Student: The target is the uncharacterized protein slr1565 from Synechocystis sp.

Target sequence: MLQLTPSAAQEIKRLQHSRQLTRHHFRLAVRPGGCAGWLYHLDFVPEITADDLEYESGGVTVLVDSQSAGYLHNLKLDYAEDLMGGGFRFTNPNAAQVCSCSLSFAPNLEKNL

Starting antibody Fv, each chain numbered sequentially: VH: EVQLVQSGAEVKKPGASVKVSCKASGYTFTDYEIHWVRQAPGQGLEWIGGIDPENGDKVYRRKFQGRVTMTADTSTSTVYMELSSLRSEDTAVYYCAREDHSYSFDVWGQGTLVTVSS VL: DVQVTQSPSSLSASVGDRVTITCRSSQSLISLNGKNKLSWYLHKPGKAPQLLIYEASNRFSGVPDRFSGSGSGTDFTLTISSLQPEDFATYYCMQTWSGGATFGQGTKVEIK

Backbone model:
Amino acid sequence: MLQLTPSAAQEIKRLQHSRQLTRHHFRLAVRPGGCAGWLYHLDFVPEITADDLEYESGGVTVLVDSQSAGYLHNLKLDYAEDLMGGGFRFTNPNAAQVCSCSLSFAPNLEKNL
Amino acid sequence: EVQLVQSGAEVKKPGASVKVSCKASGYTFTDYEIHWVRQAPGQGLEWIGGIDPENGDKVYRRKFQGRVTMTADTSTSTVYMELSSLRSEDTAVYYCAREDHSYSFDVWGQGTLVTVSS
Amino acid sequence: DVQVTQSPSSLSASVGDRVTITCRSSQSLISLNGKNKLSWYLHKPGKAPQLLIYEASNRFSGVPDRFSGSGSGTDFTLTISSLQPEDFATYYCMQTWSGGATFGQGTKVEIK
Repeated sequence: MLQLTPSAAQEIKRLQHSRQLTRHHFRLAVRPGGCAGWLYHLDFVPEITADDLEYESGGVTVLVDSQSAGYLHNLKLDYAEDLMGGGFRFTNPNAAQVCSCSLSFAPNLEKNL
Repeated sequence: EVQLVQSGAEVKKPGASVKVSCKASGYTFTDYEIHWVRQAPGQGLEWIGGIDPENGDKVYRRKFQGRVTMTADTSTSTVYMELSSLRSEDTAVYYCAREDHSYSFDVWGQGTLVTVSS
Repeated sequence: DVQVTQSPSSLSASVGDRVTITCRSSQSLISLNGKNKLSWYLHKPGKAPQLLIYEASNRFSGVPDRFSGSGSGTDFTLTISSLQPEDFATYYCMQTWSGGATFGQGTKVEIK
């Protein structure tokens, strides 16, 4: 099951409210990138598509397309603040042996991938 | 022994709701996800969604979103699936199943026939 | 959308026959840790489905060794080496890598 920590759920709700996107849906996606690497893409989208899976965690609905669903299975999404600001953190227990080197960010929500 | 025991058969009219229970025994209830699968007459198996009893996290197939609600009661080791706005097409045997750590359904409930007729 | 297609849809066989059922996925079922997320189930009318094979080729506990699974990626096979009277049932493959869980349409194995 895809899991949001309480801090990640809270930050998603805060971003949604502060950007006036409460009628949008939070989407988490994965794109192939780099050698054996995966790129996480976080966005708020206005519409749900027919192939979406809907996860519910921490009071947040997370949309995942069918192509991304396997890569996000049992993924834990966390949010932590440090001295340089906040960032989302991704833990994939099934991909512990996969290299997670260079990552690129989506324009809106992507931070520490 | 590890078992999932479901509630009995239900007959409903279109537009009603049905709530099916699935009681687990013989293992640590919060260690395994419970998923729901149905079979309409003359049809194959169809996955509906699943719940993690540890934290209440859920996943639903898009087809059922807005009509299905899954809950877990850790004090009774029971999961529930509620399907609302029933249609004749929802007539099926509904199964609960435990997902093991290989993403396979290793333990199944006996099934609950839900009949929706006008 | 992940599509999972079984072949054949039905077959007739006698006790002692070797039976082969295939399952084809529209995309690879190899997970991030290299495991094929495909499982096989036996289903008899009025009974719950039963897990036979997990991760494409591993027999589930208590499953007789006449059942075997093979294949990787998109193409998978369930083999029953010598069909027994209790093996007349409908068989399903299921993928759990992408788009949640998806069952094949089923293969009904009938007595000849």

Tutor: All structures and outcomes here are computed predictions, unverified by measurement.

Student: The first round changes N to D at VH position 55, L to F at VL position 32 and W to V at VL position 97. What outcome do you anticipate?

Tutor: A predicted decline. Beforehand, VH N55 grazes target Q3, VL L32 rests against target W38, Y71, N94 and A95, and VL W97 covers target G70 and Y71. The variant has no reliable bound structure. Valine may be too small to replace that ring, but no change is isolated.

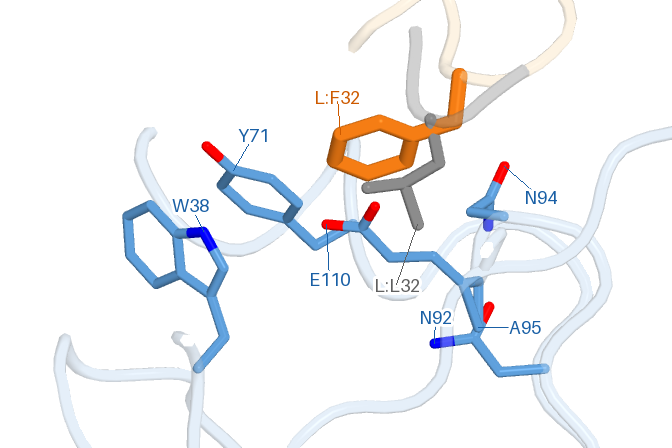
L to F at VL position 32, old side chain gray and new orange, with target residues including W38, Y71 and N94 in blue. Throughout, dashed lines are the polar contacts of just the one model drawn; a bond that most other predictions lack is treated as absent in the text.

Student: Would N to D at VH position 55, D to S at VH position 57 and N to S at VL position 33 compromise the hold?

Tutor: Unlikely; the predicted hold stays about the same, so the starting design remains. VH D55 now hydrogen-bonds to target Q3. VH S57 keeps the aspartate's bond to target S57 and also meets M1. VL residue 33 trades a glancing contact with target N94 for a backbone bond to K111. Lost packing elsewhere, including VL W97 against target Y71, may offset these gains.

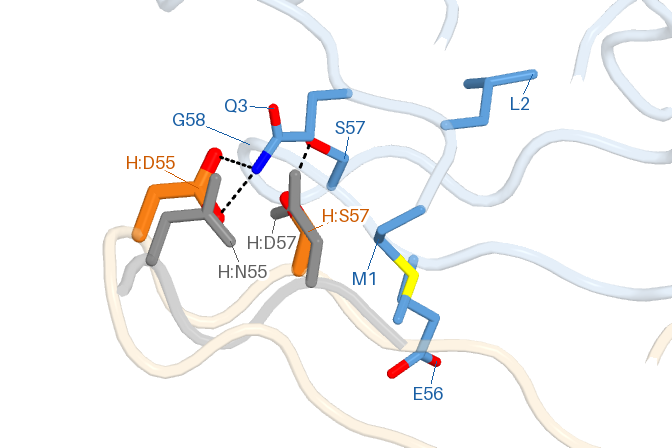
D to S at VH position 57 and N to D at VH position 55, with target M1, Q3 and S57.

Student: Tag N to Y at VL position 33 as better, worse or tie.

Tutor: Worse, by prediction. The asparagine only brushes target N94, and with tyrosine the complex cannot be placed confidently. Perhaps there is too little room for a ring.

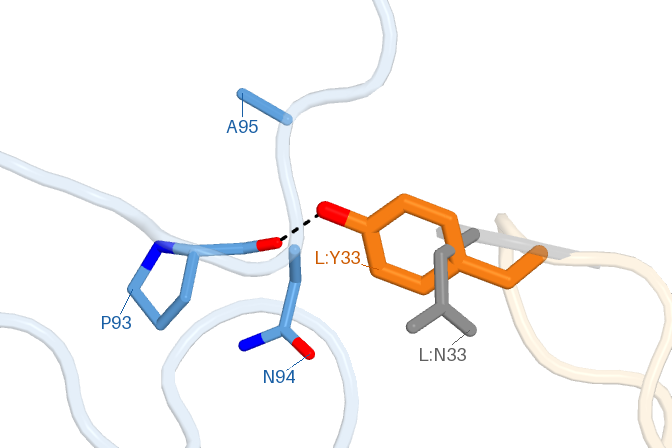
N to Y at VL position 33, with target P93, N94 and A95.

Student: E to L at VH position 33, S to Q at VL position 98 and G to W at VL position 100: good or bad for binding?

Tutor: Bad; predicted binding drops. VH E33 hydrogen-bonds to the backbone of target M1, which leucine's side chain cannot do. VL S98 bonds to the backbone of target S66, and VL G100 skims target L53 and A69. Lost bonding or crowding could be responsible, but no dependable structure shows which.

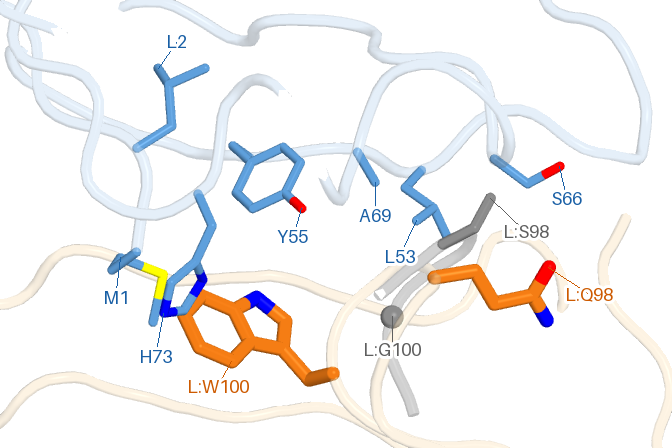
S to Q at VL position 98 and G to W at VL position 100, with target L53, S66 and A69.

Student: Compare the best design so far with E to T at VH position 99, L to I at VL position 32 and W to Y at VL position 97.

Tutor: The variant is expected to bind about equally, and is not kept. VH residue 99 loses a faint contact with target H73. VL I32 retains the leucine's partners except target W38. VL Y97 keeps its backbone bond to target G70 and adds one to H73, but no longer leans on Y71.

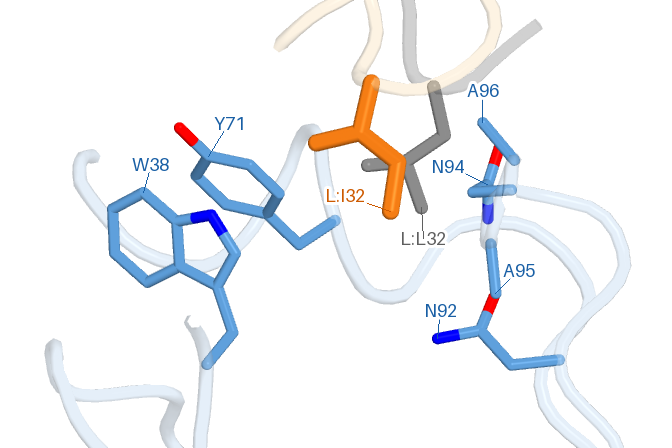
L to I at VL position 32, with target W38, Y71, N94 and A95.

Student: What do you anticipate from N to D at VH position 55 alone?

Tutor: A decline in predicted binding. A light touch on target Q3 gives way to an uncertain complex, so the contacts offer no explanation. The accompanying changes in round two may compensate for this one.

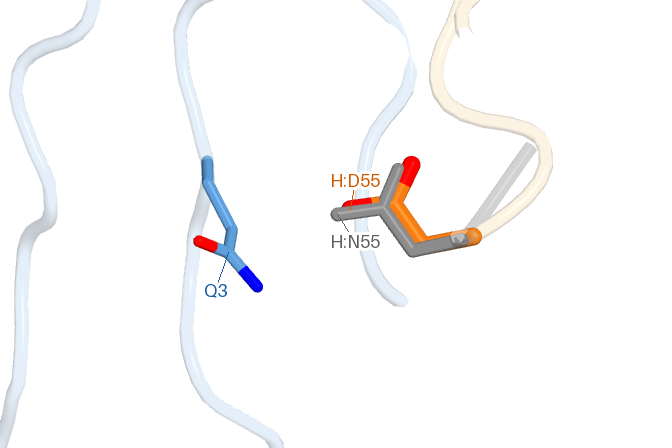
N to D at VH position 55, with target Q3.

Student: Would W to F at VL position 97 loosen the hold?

Tutor: Probably not; the modelled hold is similar, and tryptophan stays. Phenylalanine preserves the backbone bond and packing with target G70 but loses Y71. Meanwhile VL L32 picks up target F105, P107 and N108, possibly making up the difference.

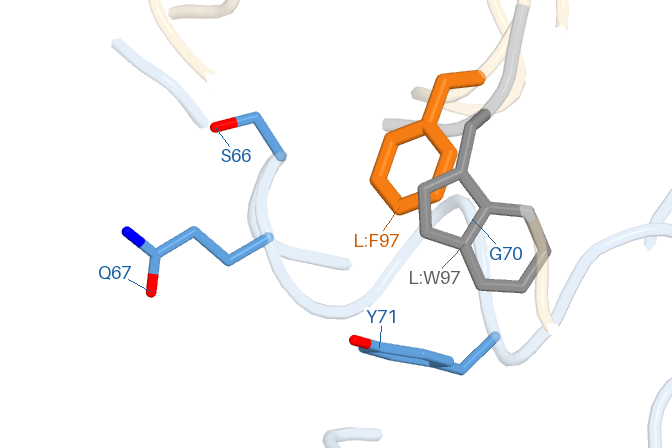
W to F at VL position 97, with target G70 and Y71.

Student: Better, worse or tie: D to E at VH position 57, L to H at VL position 32 and S to Q at VL position 98?

Tutor: Predicted worse, with no trustworthy bound arrangement. VH D57 and VL S98 hydrogen-bond to target S57 and S66 respectively, and longer side chains may overshoot. Histidine also brings polarity to the leucine's spot beside target W38 and Y71. Any of these could contribute.

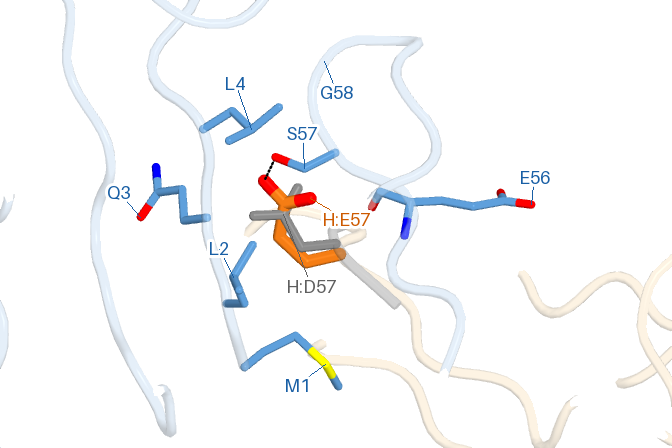
D to E at VH position 57, with target M1, E56 and S57.

Student: Good or bad idea: E to H at VH position 33, K to N at VH position 58 and S to H at VL position 98?

Tutor: Bad; computed binding falls, and the new contacts are uncertain. VH K58 pairs with target E56 through backbone atoms, which asparagine also has. That makes the histidines likelier suspects, since they replace side chains bonded to target M1 and S66.

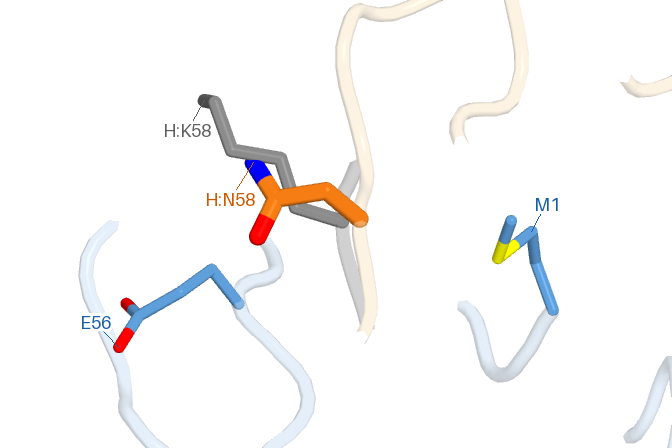
K to N at VH position 58, with target M1 and E56.

Student: Describe binding with D to Y at VH position 52, Q to Y at VL position 27 and L to I at VL position 32.

Tutor: It is predicted to be weaker than in the best design so far. VH D52 lies against target M1, VL Q27 just reaches target Q67, and VL L32 sits on the target's Y71 patch. No convincing complex emerges. Isoleucine is tolerated in round five, so the bulky tyrosines may be the trouble.

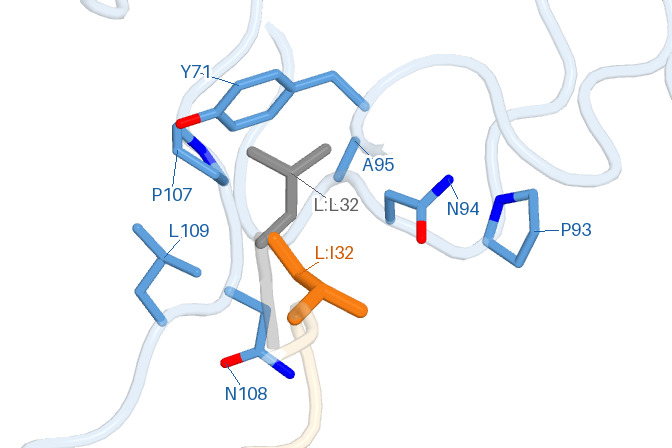
L to I at VL position 32, with target Y71, N94 and P107.

Student: What would you expect from N to T at VL position 33?

Tutor: A predicted improvement, which carries forward. Where asparagine grazes target N94, threonine also brushes P93, N108 and L109. Neighboring VL L32 swaps target A95 for P107. These contacts are light, so the compact, branched side chain may help mainly by positioning the loop.

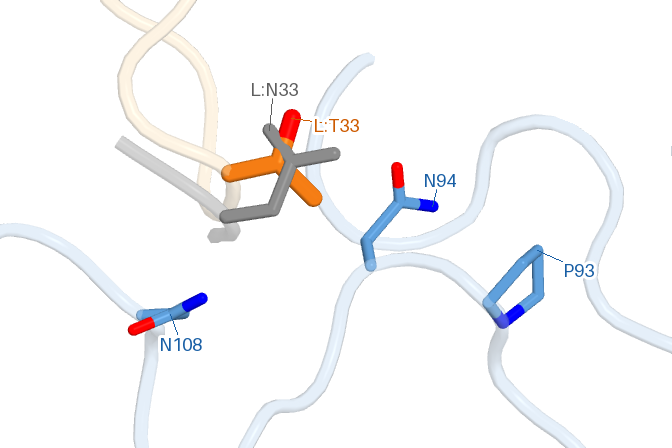
N to T at VL position 33, with target P93, N94 and N108.

Student: Would Y to R at VH position 103, T back to N at VL position 33 and T to S at VL position 96 compromise the hold?

Tutor: Unlikely; the predicted hold tightens, and all three are kept. VH R103 still lies against target H73 but lacks the tyrosine's bond to N74. VL N33 now hydrogen-bonds to target Q97, while VL residue 96 has no stable contact before or after. The contacts do not clearly explain the gain.

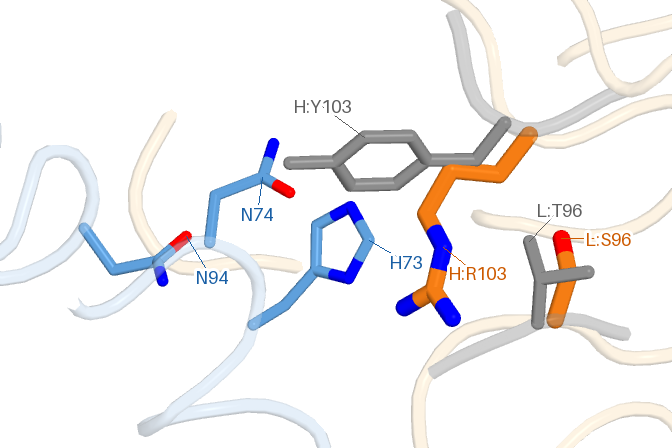
Y to R at VH position 103 and T to S at VL position 96, with target H73, N74 and N94.

Student: How do you tag S to D at VL position 31: better, worse or tie?

Tutor: Better in the prediction, so it joins the best design so far. Neither residue steadily touches the target, although VL D1 regains packing against target D51. The effect may be indirect, through loop shape or charge.

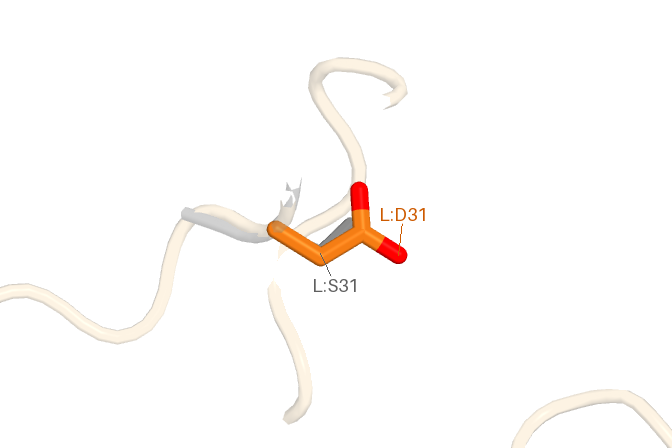
S to D at VL position 31, with no target residue near enough to draw.

Student: E to K at VH position 33: good or bad idea?

Tutor: Bad; predicted binding drops sharply. Lysine still touches target M1 but loses the hydrogen bond to its backbone. VH D52 also leaves target M1, and VH V59 leaves target L53. Because M1 begins the target chain, its positive amino terminus plausibly attracts glutamate and repels lysine.

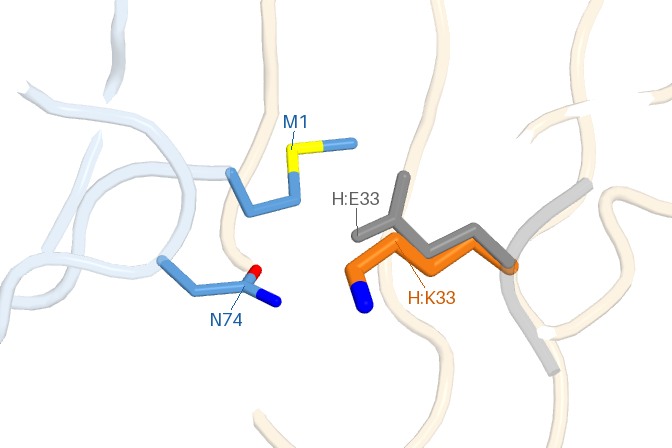
E to K at VH position 33, with target M1 and N74.

Student: How does W to Y at VL position 97 compare with the best design so far?

Tutor: It is predicted to bind far more weakly. Tyrosine stays against target G70 but loses both the backbone bond there and the contact with Y71. VH packing against target L53 and E56 slips too. In round five, the same change keeps that bond within a tied variant, so its cost seems to depend on the surrounding sequence.

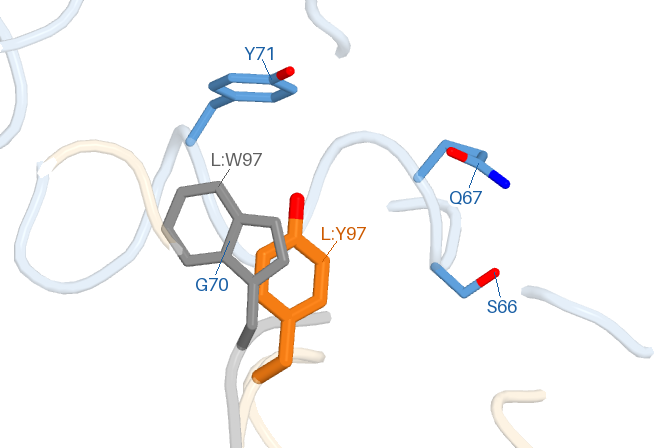
W to Y at VL position 97, with target S66, Q67, G70 and Y71.

Student: What do you anticipate from D to T at VH position 100, K to L at VL position 37 and A to G at VL position 101?

Tutor: An improvement in predicted binding, and all three carry forward. None of the old residues steadily contacts the target, and of the new ones only VL L37 grazes it, at H73. Elsewhere, VL L32 gains target F105, while VL V2 and W97 engage target S66. VL S98 loses its bond there, and VH V59 loses target L53. The loops may settle differently, but no single change can take the credit.

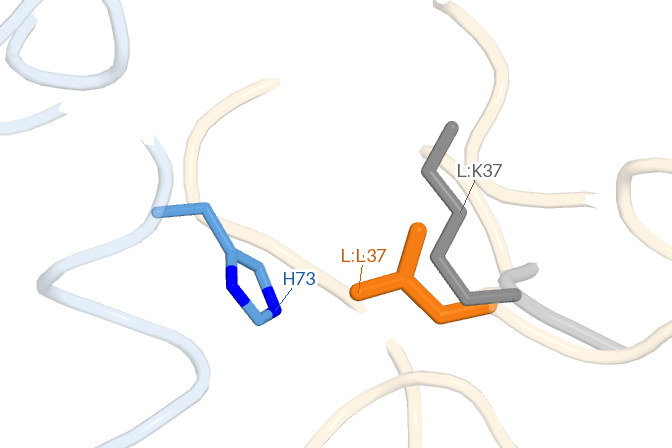
K to L at VL position 37, with target H73.

Student: Would D to S at VH position 57, R to Y at VH position 103 and L to I at VL position 32 weaken the hold?

Tutor: Unlikely; the computed hold is about level, and none is kept. Serine maintains the bond to target S57, and tyrosine restores the one to target N74. Isoleucine keeps target Y71 and adds V98, but gives up N94, F105, P107 and the backbone bond to N108. Gains and losses may cancel.

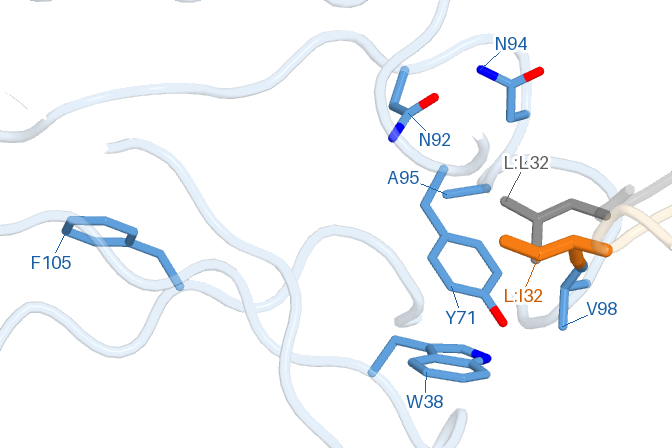
L to I at VL position 32, with target Y71, V98 and F105.

Student: Tag L to F at VL position 32: better, worse or tie?

Tutor: A predicted tie, so leucine stays. Phenylalanine covers the same target Y71, N94, F105 and P107 and adds backbone bonding to N108. The patch apparently accepts a ring without rewarding it.

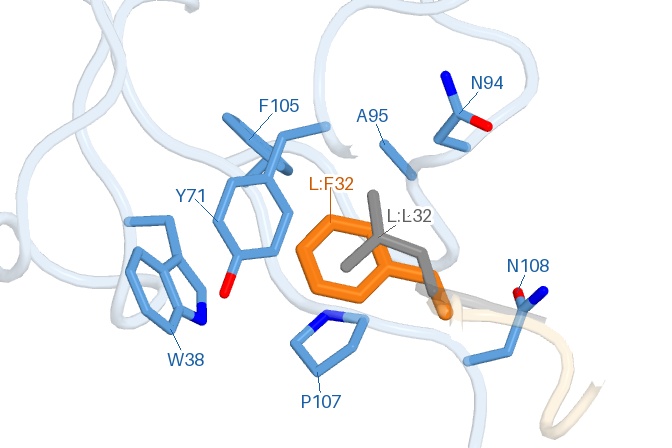
L to F at VL position 32, with target Y71, F105, P107 and N108.

Student: Which design ranks best overall?

Tutor: The one from round sixteen: VH: EVQLVQSGAEVKKPGASVKVSCKASGYTFTDYEIHWVRQAPGQGLEWIGGIDPENGDKVYRRKFQGRVTMTADTSTSTVYMELSSLRSEDTAVYYCARETHSRSFDVWGQGTLVTVSS VL: DVQVTQSPSSLSASVGDRVTITCRSSQSLIDLNGKNLLSWYLHKPGKAPQLLIYEASNRFSGVPDRFSGSGSGTDFTLTISSLQPEDFATYYCMQSWSGGGTFGQGTKVEIK

It has a confidently modelled interface and is predicted to bind far better than the start. In VH it carries D to T at position 100 and Y to R at 103. In VL it carries S to D at position 31, K to L at 37, T to S at 96 and A to G at 101.

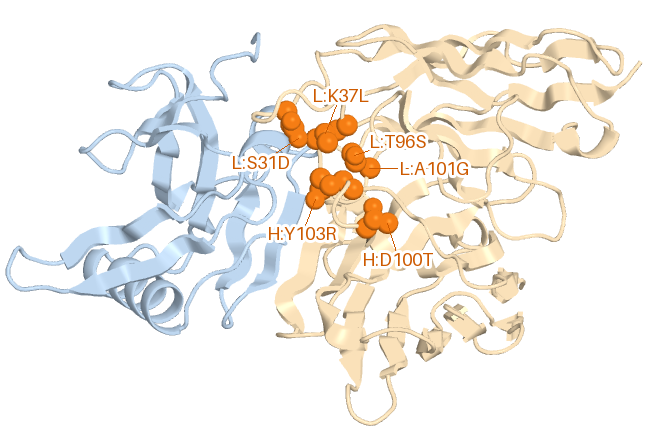
The whole final complex, target pale blue and binder pale orange, with side chains that differ from the start as orange spheres.

Student: What does this target want from a binder?

Tutor: The predictions favor glutamate at VH 33 against target M1, a short hydrogen-bonding side chain at VH 57, and backbone pairing of VH 58 and 60 with target E56 and E54. VH R62 adds a salt bridge to target E54, and arginine or tyrosine at VH 103 covers target H73.

In VL, they favor tryptophan at 97 over target G70 and Y71, and a hydrophobic residue at 32 against target Y71, F105 and P107, where leucine suffices. Positions with little direct contact matter too, as aspartate at VL 31 suggests.

They argue against lysine at VH 33, aspartate on its own at VH 55 and tyrosine at VL 33, and make tyrosine at VL 97 risky. Enlarging VL S98 also looks unfavorable, although that evidence comes only from combined changes.